A helical minibinder against a hydrogenase maturation protease

The target is a hydrogenase maturation protease from a Planctomycetota bacterium, possibly one domain of it: MGSNRPRILVLGIGNPLAGDEGIGIHVIERIQKQELPPNVRVVDGGTGGIDLVQFLEECDCAVVVDAADMKAPPGTCRVFSLDEVDAMGRSSTMSLHQADFPSVVRLTRMLTRCPDVIRVVGIQPEVLRWQTTLGPMLTSKFDEIVDRVLAEVESCQHMTPLVAQAT

The starting binder is a 77-residue miniprotein: SDRERLEDLDDADLDALFDGDEADPDVDPDFDRRVGRILRAVRRQFGPSFTARDARILARLLRRKARRHARAARRAA

The predicted pose of the binder on its target:
Amino acid sequence: MGSNRPRILVLGIGNPLAGDEGIGIHVIERIQKQELPPNVRVVDGGTGGIDLVQFLEECDCAVVVDAADMKAPPGTCRVFSLDEVDAMGRSSTMSLHQADFPSVVRLTRMLTRCPDVIRVVGIQPEVLRWQTTLGPMLTSKFDEIVDRVLAEVESCQHMTPLVAQAT
Amino acid sequence: SDRERLEDLDDADLDALFDGDEADPDVDPDFDRRVGRILRAVRRQFGPSFTARDARILARLLRRKARRHARAARRAA
Repeated sequence: MGSNRPRILVLGIGNPLAGDEGIGIHVIERIQKQELPPNVRVVDGGTGGIDLVQFLEECDCAVVVDAADMKAPPGTCRVFSLDEVDAMGRSSTMSLHQADFPSVVRLTRMLTRCPDVIRVVGIQPEVLRWQTTLGPMLTSKFDEIVDRVLAEVESCQHMTPLVAQAT
Repeated sequence: SDRERLEDLDDADLDALFDGDEADPDVDPDFDRRVGRILRAVRRQFGPSFTARDARILARLLRRKARRHARAARRAA
């Protein structure tokens, strides 16, 4: 077990009472039931408030899961950097359903340590009605979505940690 | 432009909070006023979702950052 393993945050954000808006929360609830390496922390971030700064400052890599309007077929799953989220938001090509999350990251960078690597896994929603369950398309793709998130977590395992941010 | 929005805050706004080697939150009488300006800008950005708890968290983080900055400035001197 290497002394320099990265600290990985898996962060689900969304509203689990509003159908597919809850995909990020449902994903991390599934992941929390698995045996995870000790360097992986899984957090239910709710709708992405300022309290997330305290989680972001303690990790080297963050994998963030949210519903995203990408004008794609329901259940489409894509990974974005924060820079891509910002650029595509300006051009109206994509938007996260937890629209304040990029502002939370900006605050983190202004106030404290913030990981350079933040990977946003966006999932195209379909059903946004008041219900505690996912719609049929996201339900049918759920295992695939979880596997995609776990693949991003595994990718982070091979990164050099931000030891002390000595520079 | 509206300088109370989070997107309009820049490094100069933060530098004013941590200005100079003597910008210590425990001794600077204007520190809380500067924190107040930042909190108002953040509250405007987040709107009704910004709570009193959020404000306390943010104020704590700003004070912690100012203390770390003051310690780093003293070590460099």

The site on the target is largely helical. Ile50, Val53, Val104, Leu107, Met110 and Leu111 supply its nonpolar surface, while Asp51, Gln54, Glu57, Asp100, Ser103, Arg106 and Thr112 offer charges and hydrogen bonds. Three binder helices meet it. The structures and binding effects described here are a model's predictions, presumably sensible but not measured. Every replacement is made in the binder and judged against the working design, the best version so far.

The first trial changes leucine 58 to phenylalanine and arginine 60 to glutamine, both in the third helix. The leucine rests against the target's Leu111, and the arginine grazes its Gln54. Together the replacements are predicted to impair binding. The model finds no reliable placement for the variant. An aromatic ring may crowd the space that leucine fills, though the loss of arginine could also contribute.

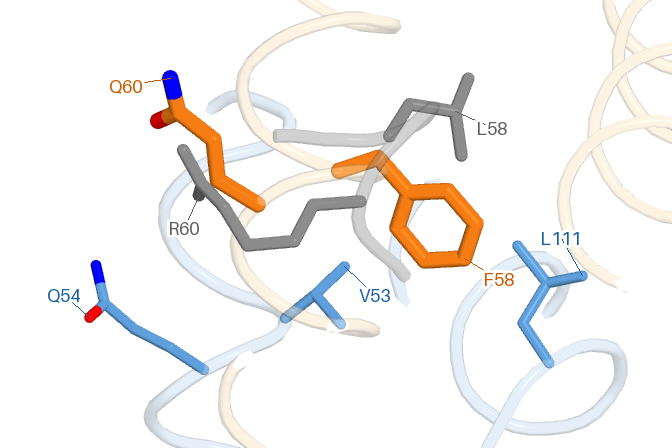
Leucine 58 to phenylalanine and arginine 60 to glutamine, with old side chains in gray, new ones in orange and the target's Val53, Gln54 and Leu111 in blue. The close-ups each come from a single predicted structure, whose polar contacts are dashed; some don't hold up in repeat predictions, and the text doesn't count them.

The next trial changes aspartate 10 to threonine and aspartate 11 to glutamate in the first helix, and alanine 59 to arginine in the third. None of the old residues touches the target consistently. Binding is predicted to improve greatly, and this becomes the working design. Thr10 just reaches the target's Arg106 and Met110, while the other two make no lasting contact. So little contact does not explain the gain, which cannot be assigned to any one replacement.

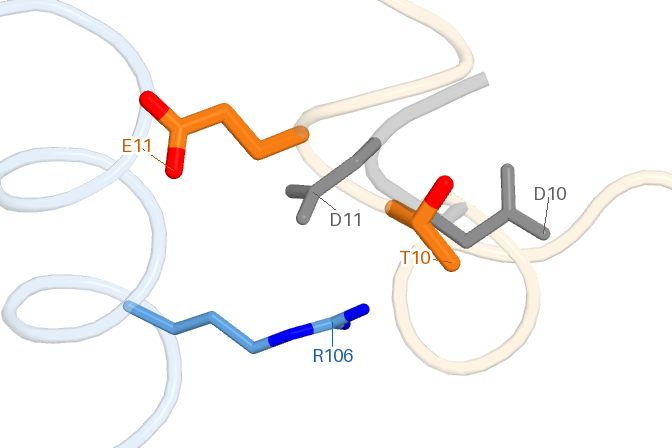
Aspartate 10 to threonine and aspartate 11 to glutamate, near the target's Arg106.

Leucine 6 to phenylalanine is then paired with aspartate 21 to alanine. The leucine, in the first helix, hydrogen-bonds through its backbone to the target's Arg106; the aspartate lies in a loop without stable contact. Predicted binding is essentially unchanged, and neither replacement is kept. Phe6 preserves the backbone bond and lies against the target's Ser103 and Leu107, while the binder's Ile57 picks up the target's Ile50. Added contact evidently need not bring a net gain.

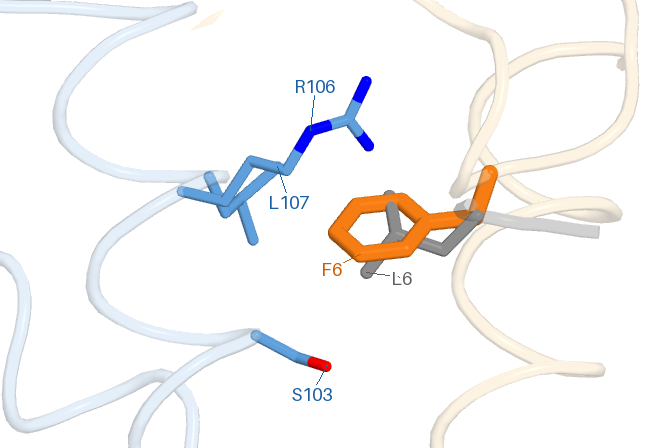
Leucine 6 to phenylalanine, with the target's Ser103, Arg106 and Leu107.

Arginine 64 to phenylalanine is tried alone. This third-helix arginine forms a salt bridge with the target's Glu57 and a hydrogen bond with its Thr112. The replacement is predicted to impair binding severely, leaving no trustworthy model of the complex. A phenyl ring has neither a charge nor a hydrogen-bond donor, so the likely cause is the loss of both polar links.

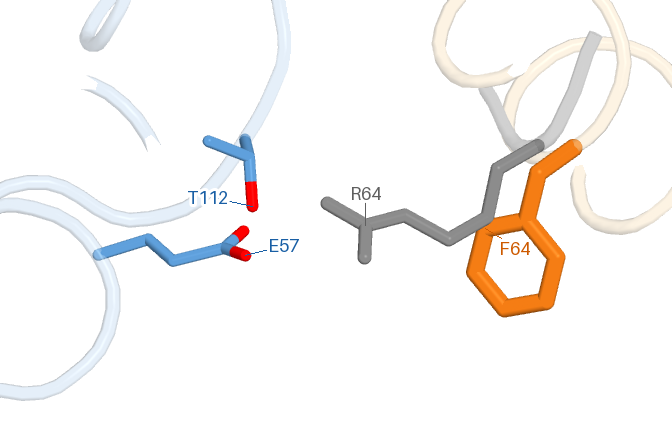
Arginine 64 to phenylalanine, with the variant laid onto the earlier pose beside the target's Glu57 and Thr112.

Back in the first helix, a trial changes glutamate 7 to lysine and leucine 9 to tryptophan. The glutamate brushes the target's Arg106, to which the leucine's backbone is hydrogen-bonded. The prediction is that binding is impaired. Lys7 makes no persistent contact, and Trp9 loses the backbone bond and only skims the target's Met110. A positive charge near Arg106 may be unwelcome, or the bulky indole may shift the helix.

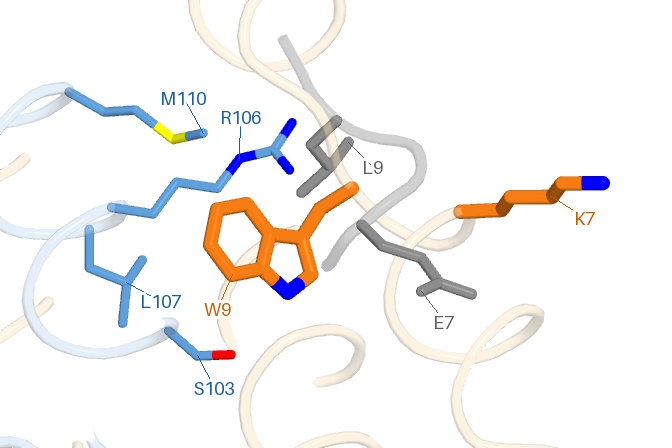
Leucine 9 to tryptophan and glutamate 7 to lysine, with the target's Ser103, Arg106, Leu107 and Met110.

Isoleucine 57 to leucine alters a third-helix side chain that leans on the target's Asp51. Binding is predicted to stay about level, so isoleucine remains. Leu57 lies against the target's Ile50 and Gln54, and the binder's Leu6 and Leu58 gain contact with Met110 and Ile50, respectively. However, the binder's Lys65 loses its hydrogen bond to the backbone of the target's Met110. These gains and losses may cancel.

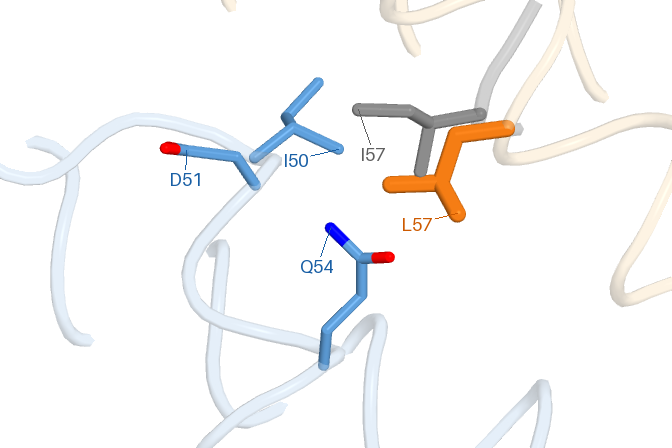
Isoleucine 57 to leucine, with the target's Ile50, Asp51 and Gln54.

Another trial combines leucine 6 to glutamate with lysine 65 to serine. Leu6 makes its backbone bond to the target's Arg106, while Lys65 bonds to the Met110 backbone and lies along Leu111. A large impairment of binding is predicted, and the binder's position becomes uncertain. Serine is probably too short to cover Leu111 as the lysine's hydrocarbon stem does, but the new charge at position 6 may share the blame.

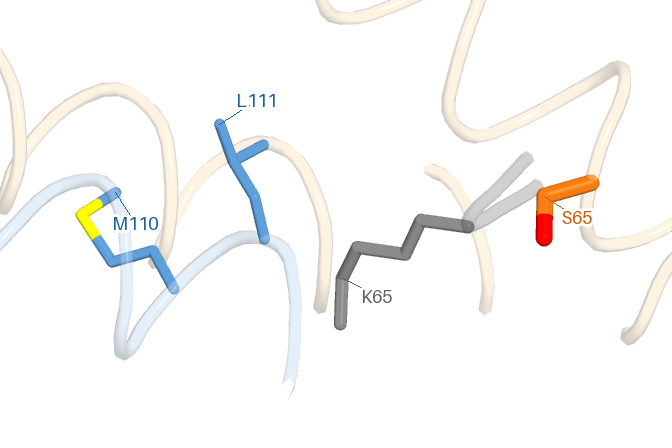
Lysine 65 to serine, with the variant laid onto the earlier pose beside the target's Met110 and Leu111.

Leucine 6 to isoleucine comes next, with arginine 53 to leucine. The leucine again offers its backbone to the target's Arg106, and the arginine, in the third helix, pairs with the target's Asp51. These replacements are predicted to impair binding. Neither new residue keeps a regular contact. Elsewhere, the binder's Asp8 pairs with Arg106, its Leu9 meets Met110 and its Arg60 bonds to Gln54, but these apparently fail to make up for the lost links.

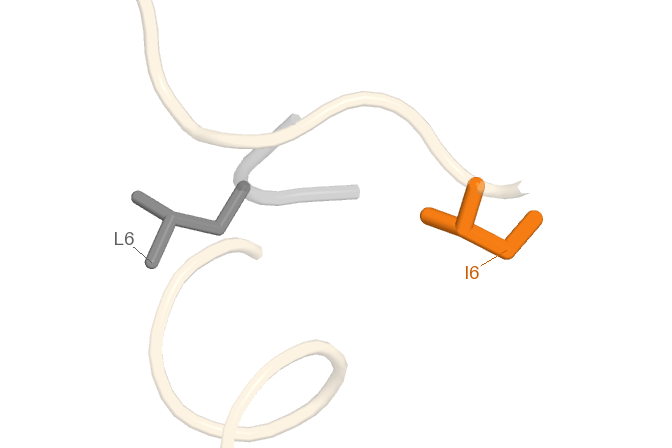
Leucine 6 to isoleucine, with the old binder laid onto the new pose and no target residue near enough to draw.

In the second helix, glutamine 45 to lysine accompanies phenylalanine 46 to methionine. The glutamine hydrogen-bonds to the target's Ser103, and the phenylalanine nestles among its Ile50, Asp100, Ser103, Val104 and Leu107. Binding is predicted to be strongly impaired. No convincing arrangement of the pair emerges. Flexible methionine plausibly fills this hollow less well than a broad, rigid ring, although the lysine's effect is not isolated.

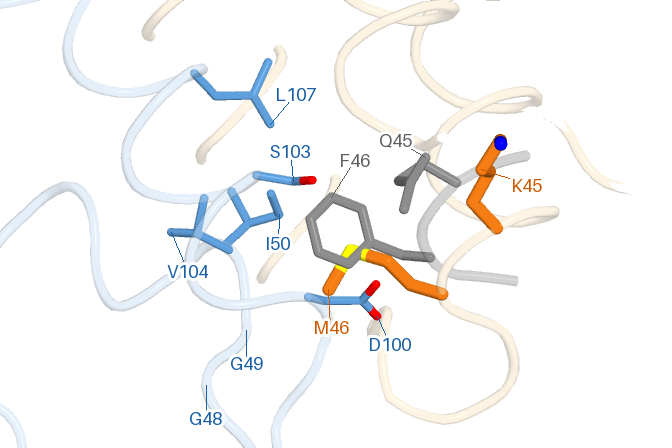
Phenylalanine 46 to methionine and glutamine 45 to lysine, with target residues including Ile50, Asp100, Ser103, Val104 and Leu107.

Arginine 68 to glutamine concerns a residue farther along the third helix, in only glancing contact with the target's Leu111. The model predicts that it impairs binding greatly. Gln68 has no sustained contact, and losing so faint a touch hardly explains the size of the effect.

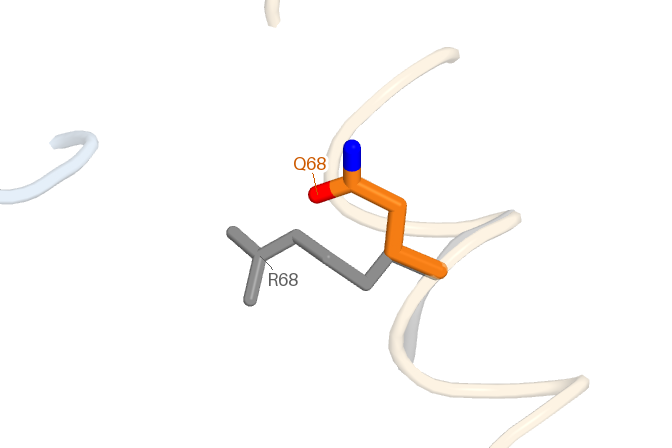
Arginine 68 to glutamine, with the old binder laid onto the new pose and no target residue within drawing range.

The following trial changes leucine 9 to glutamate and glutamine 45 to isoleucine. The leucine's backbone bonds to the target's Arg106, and the glutamine to its Ser103. The pair is predicted to improve binding and enters the working design. Glu9 has no stable contact and Ile45 only brushes Ser103. However, the binder's Arg3 now forms a salt bridge with the target's Asp100, and both Arg3 and the binder's Glu7 hydrogen-bond to Ser103. The benefit probably comes from the first helix settling differently, though either replacement could be responsible.

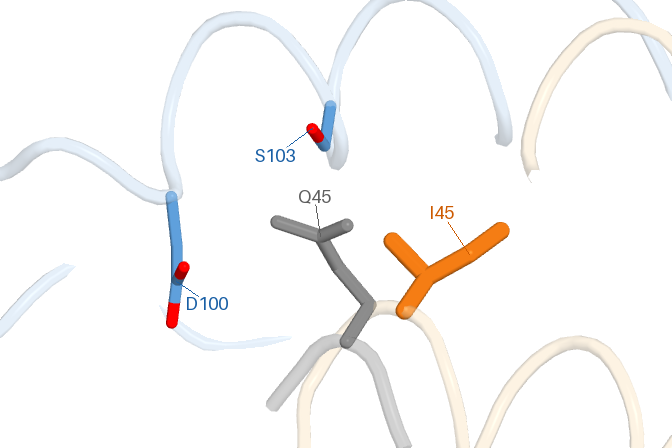
Glutamine 45 to isoleucine, with the target's Asp100 and Ser103.

Glutamate 11 to lysine, arginine 53 to tyrosine and leucine 58 to phenylalanine are tried together. By now Glu11 pairs with the target's Arg106 and lies on its Met110, Arg53 pairs with Asp51, and Leu58 rests on Ile50 and Leu107. The combination is predicted to impair binding sharply and yields no dependable complex. It removes salt-bridge partners, sets like charges side by side and enlarges a packed residue; any of these could be costly.

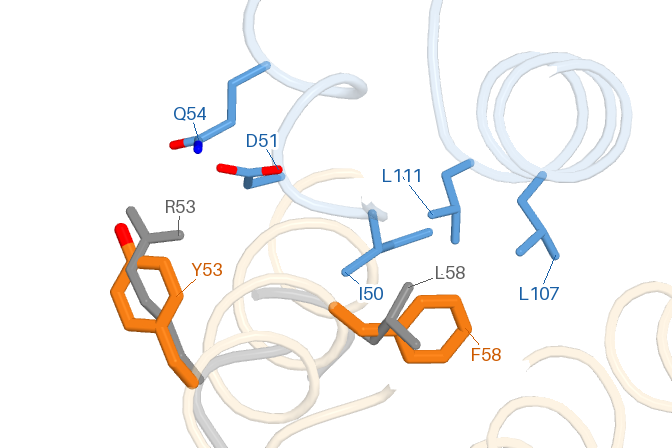
Leucine 58 to phenylalanine and arginine 53 to tyrosine, with the target's Ile50, Asp51, Gln54, Leu107 and Leu111.

Arginine 68 to lysine exchanges a residue that now has no consistent target contact. Predicted binding is heavily impaired, and the model cannot place the binder with confidence. Since both glutamine and lysine fare badly here, positive charge alone seems insufficient. Something particular to arginine may matter, but the contacts do not reveal what.

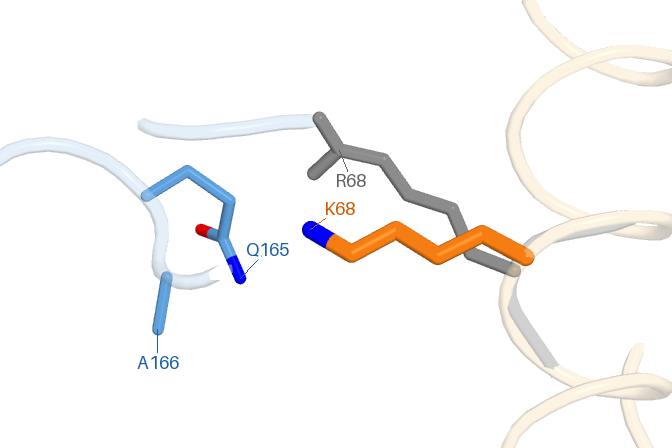
Arginine 68 to lysine, with the variant laid onto the earlier pose near the target's Gln165 and Ala166.

Isoleucine 57 to leucine is tried on the current working design, where the isoleucine still leans on the target's Asp51. It is predicted to improve binding and is carried forward. As before, Leu57 meets the target's Ile50 and Gln54, but this time no contact is lost elsewhere. The same replacement is thus neutral in one background and helpful in another, perhaps because the intervening changes alter how the binder sits.

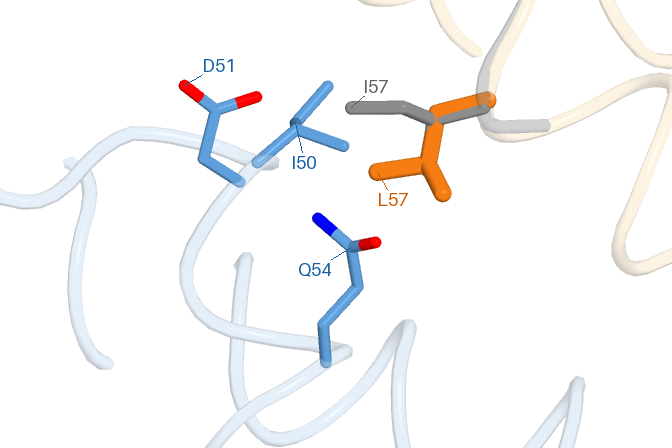
Isoleucine 57 to leucine in the updated design, with the target's Ile50, Asp51 and Gln54.

Histidine 69 to valine changes a third-helix residue with no regular hold on the target. It makes little difference to predicted binding, and histidine stays. Val69 likewise makes no lasting contact. The binder's Leu61 gains the target's Leu111 and its Lys65 bonds to the Met110 backbone, while its Phe46 loses Leu107, possibly an even exchange.

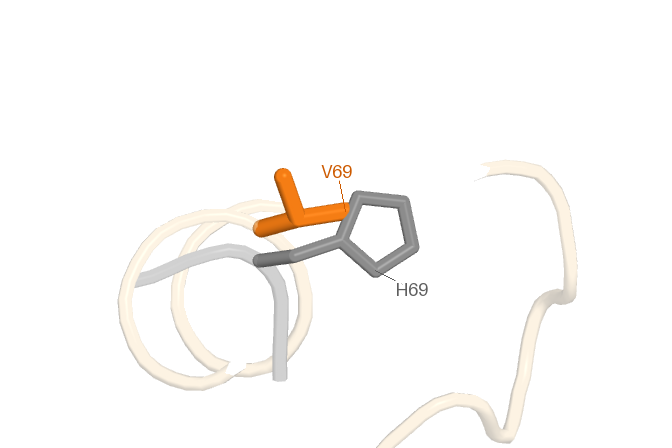
Histidine 69 to valine, with no target residue close enough to show.

The best design overall carries Glu9, Thr10, Glu11, Ile45, Leu57 and Arg59. Its interface is modelled with confidence, and it is predicted to bind far better than the start: SDRERLEDETEADLDALFDGDEADPDVDPDFDRRVGRILRAVRRIFGPSFTARDARLLRRLLRRKARRHARAARRAA

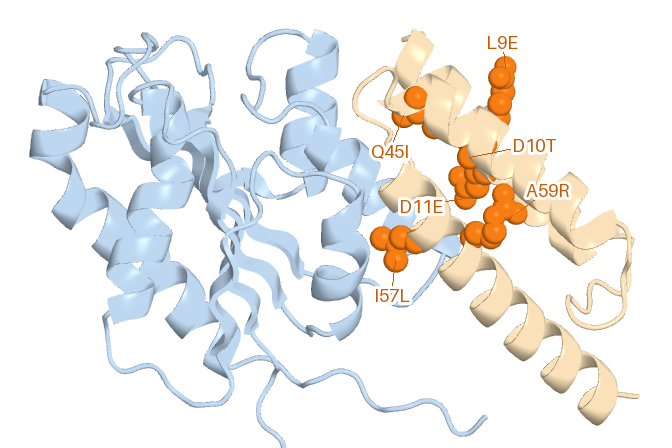
The whole final complex, with the target in pale blue, the binder in pale orange and side chains that differ from the start as orange spheres.

For this target, the predictions favor a nonpolar center bordered by complementary charges. The binder's Phe46 supplies an aromatic ring between the target's Ile50, Val104 and Leu107. Binder leucines 57, 58, 61 and 62, helped by Val42, Phe50 and the stem of Lys65, cover the target's Ile50, Val53, Leu107 and Leu111, while Leu14 meets Met110. At the rim, acidic binder residues 7, 8 and 11 surround the target's Arg106, Arg3 reaches its Asp100 and Ser103, and Arg64 joins its Glu57 and Thr112.

The clearest changes to avoid are phenylalanine at 64 and glutamine or lysine at 68. Combined replacements also argue, less directly, against lysine at 7 or 11, methionine at 46, phenylalanine at 58, serine at 65 and losing arginine at 53, although that arginine has no steady contact in the final model. Residues that scarcely touch the target can still sway predicted binding, and a neutral replacement may deserve another trial once the design has changed.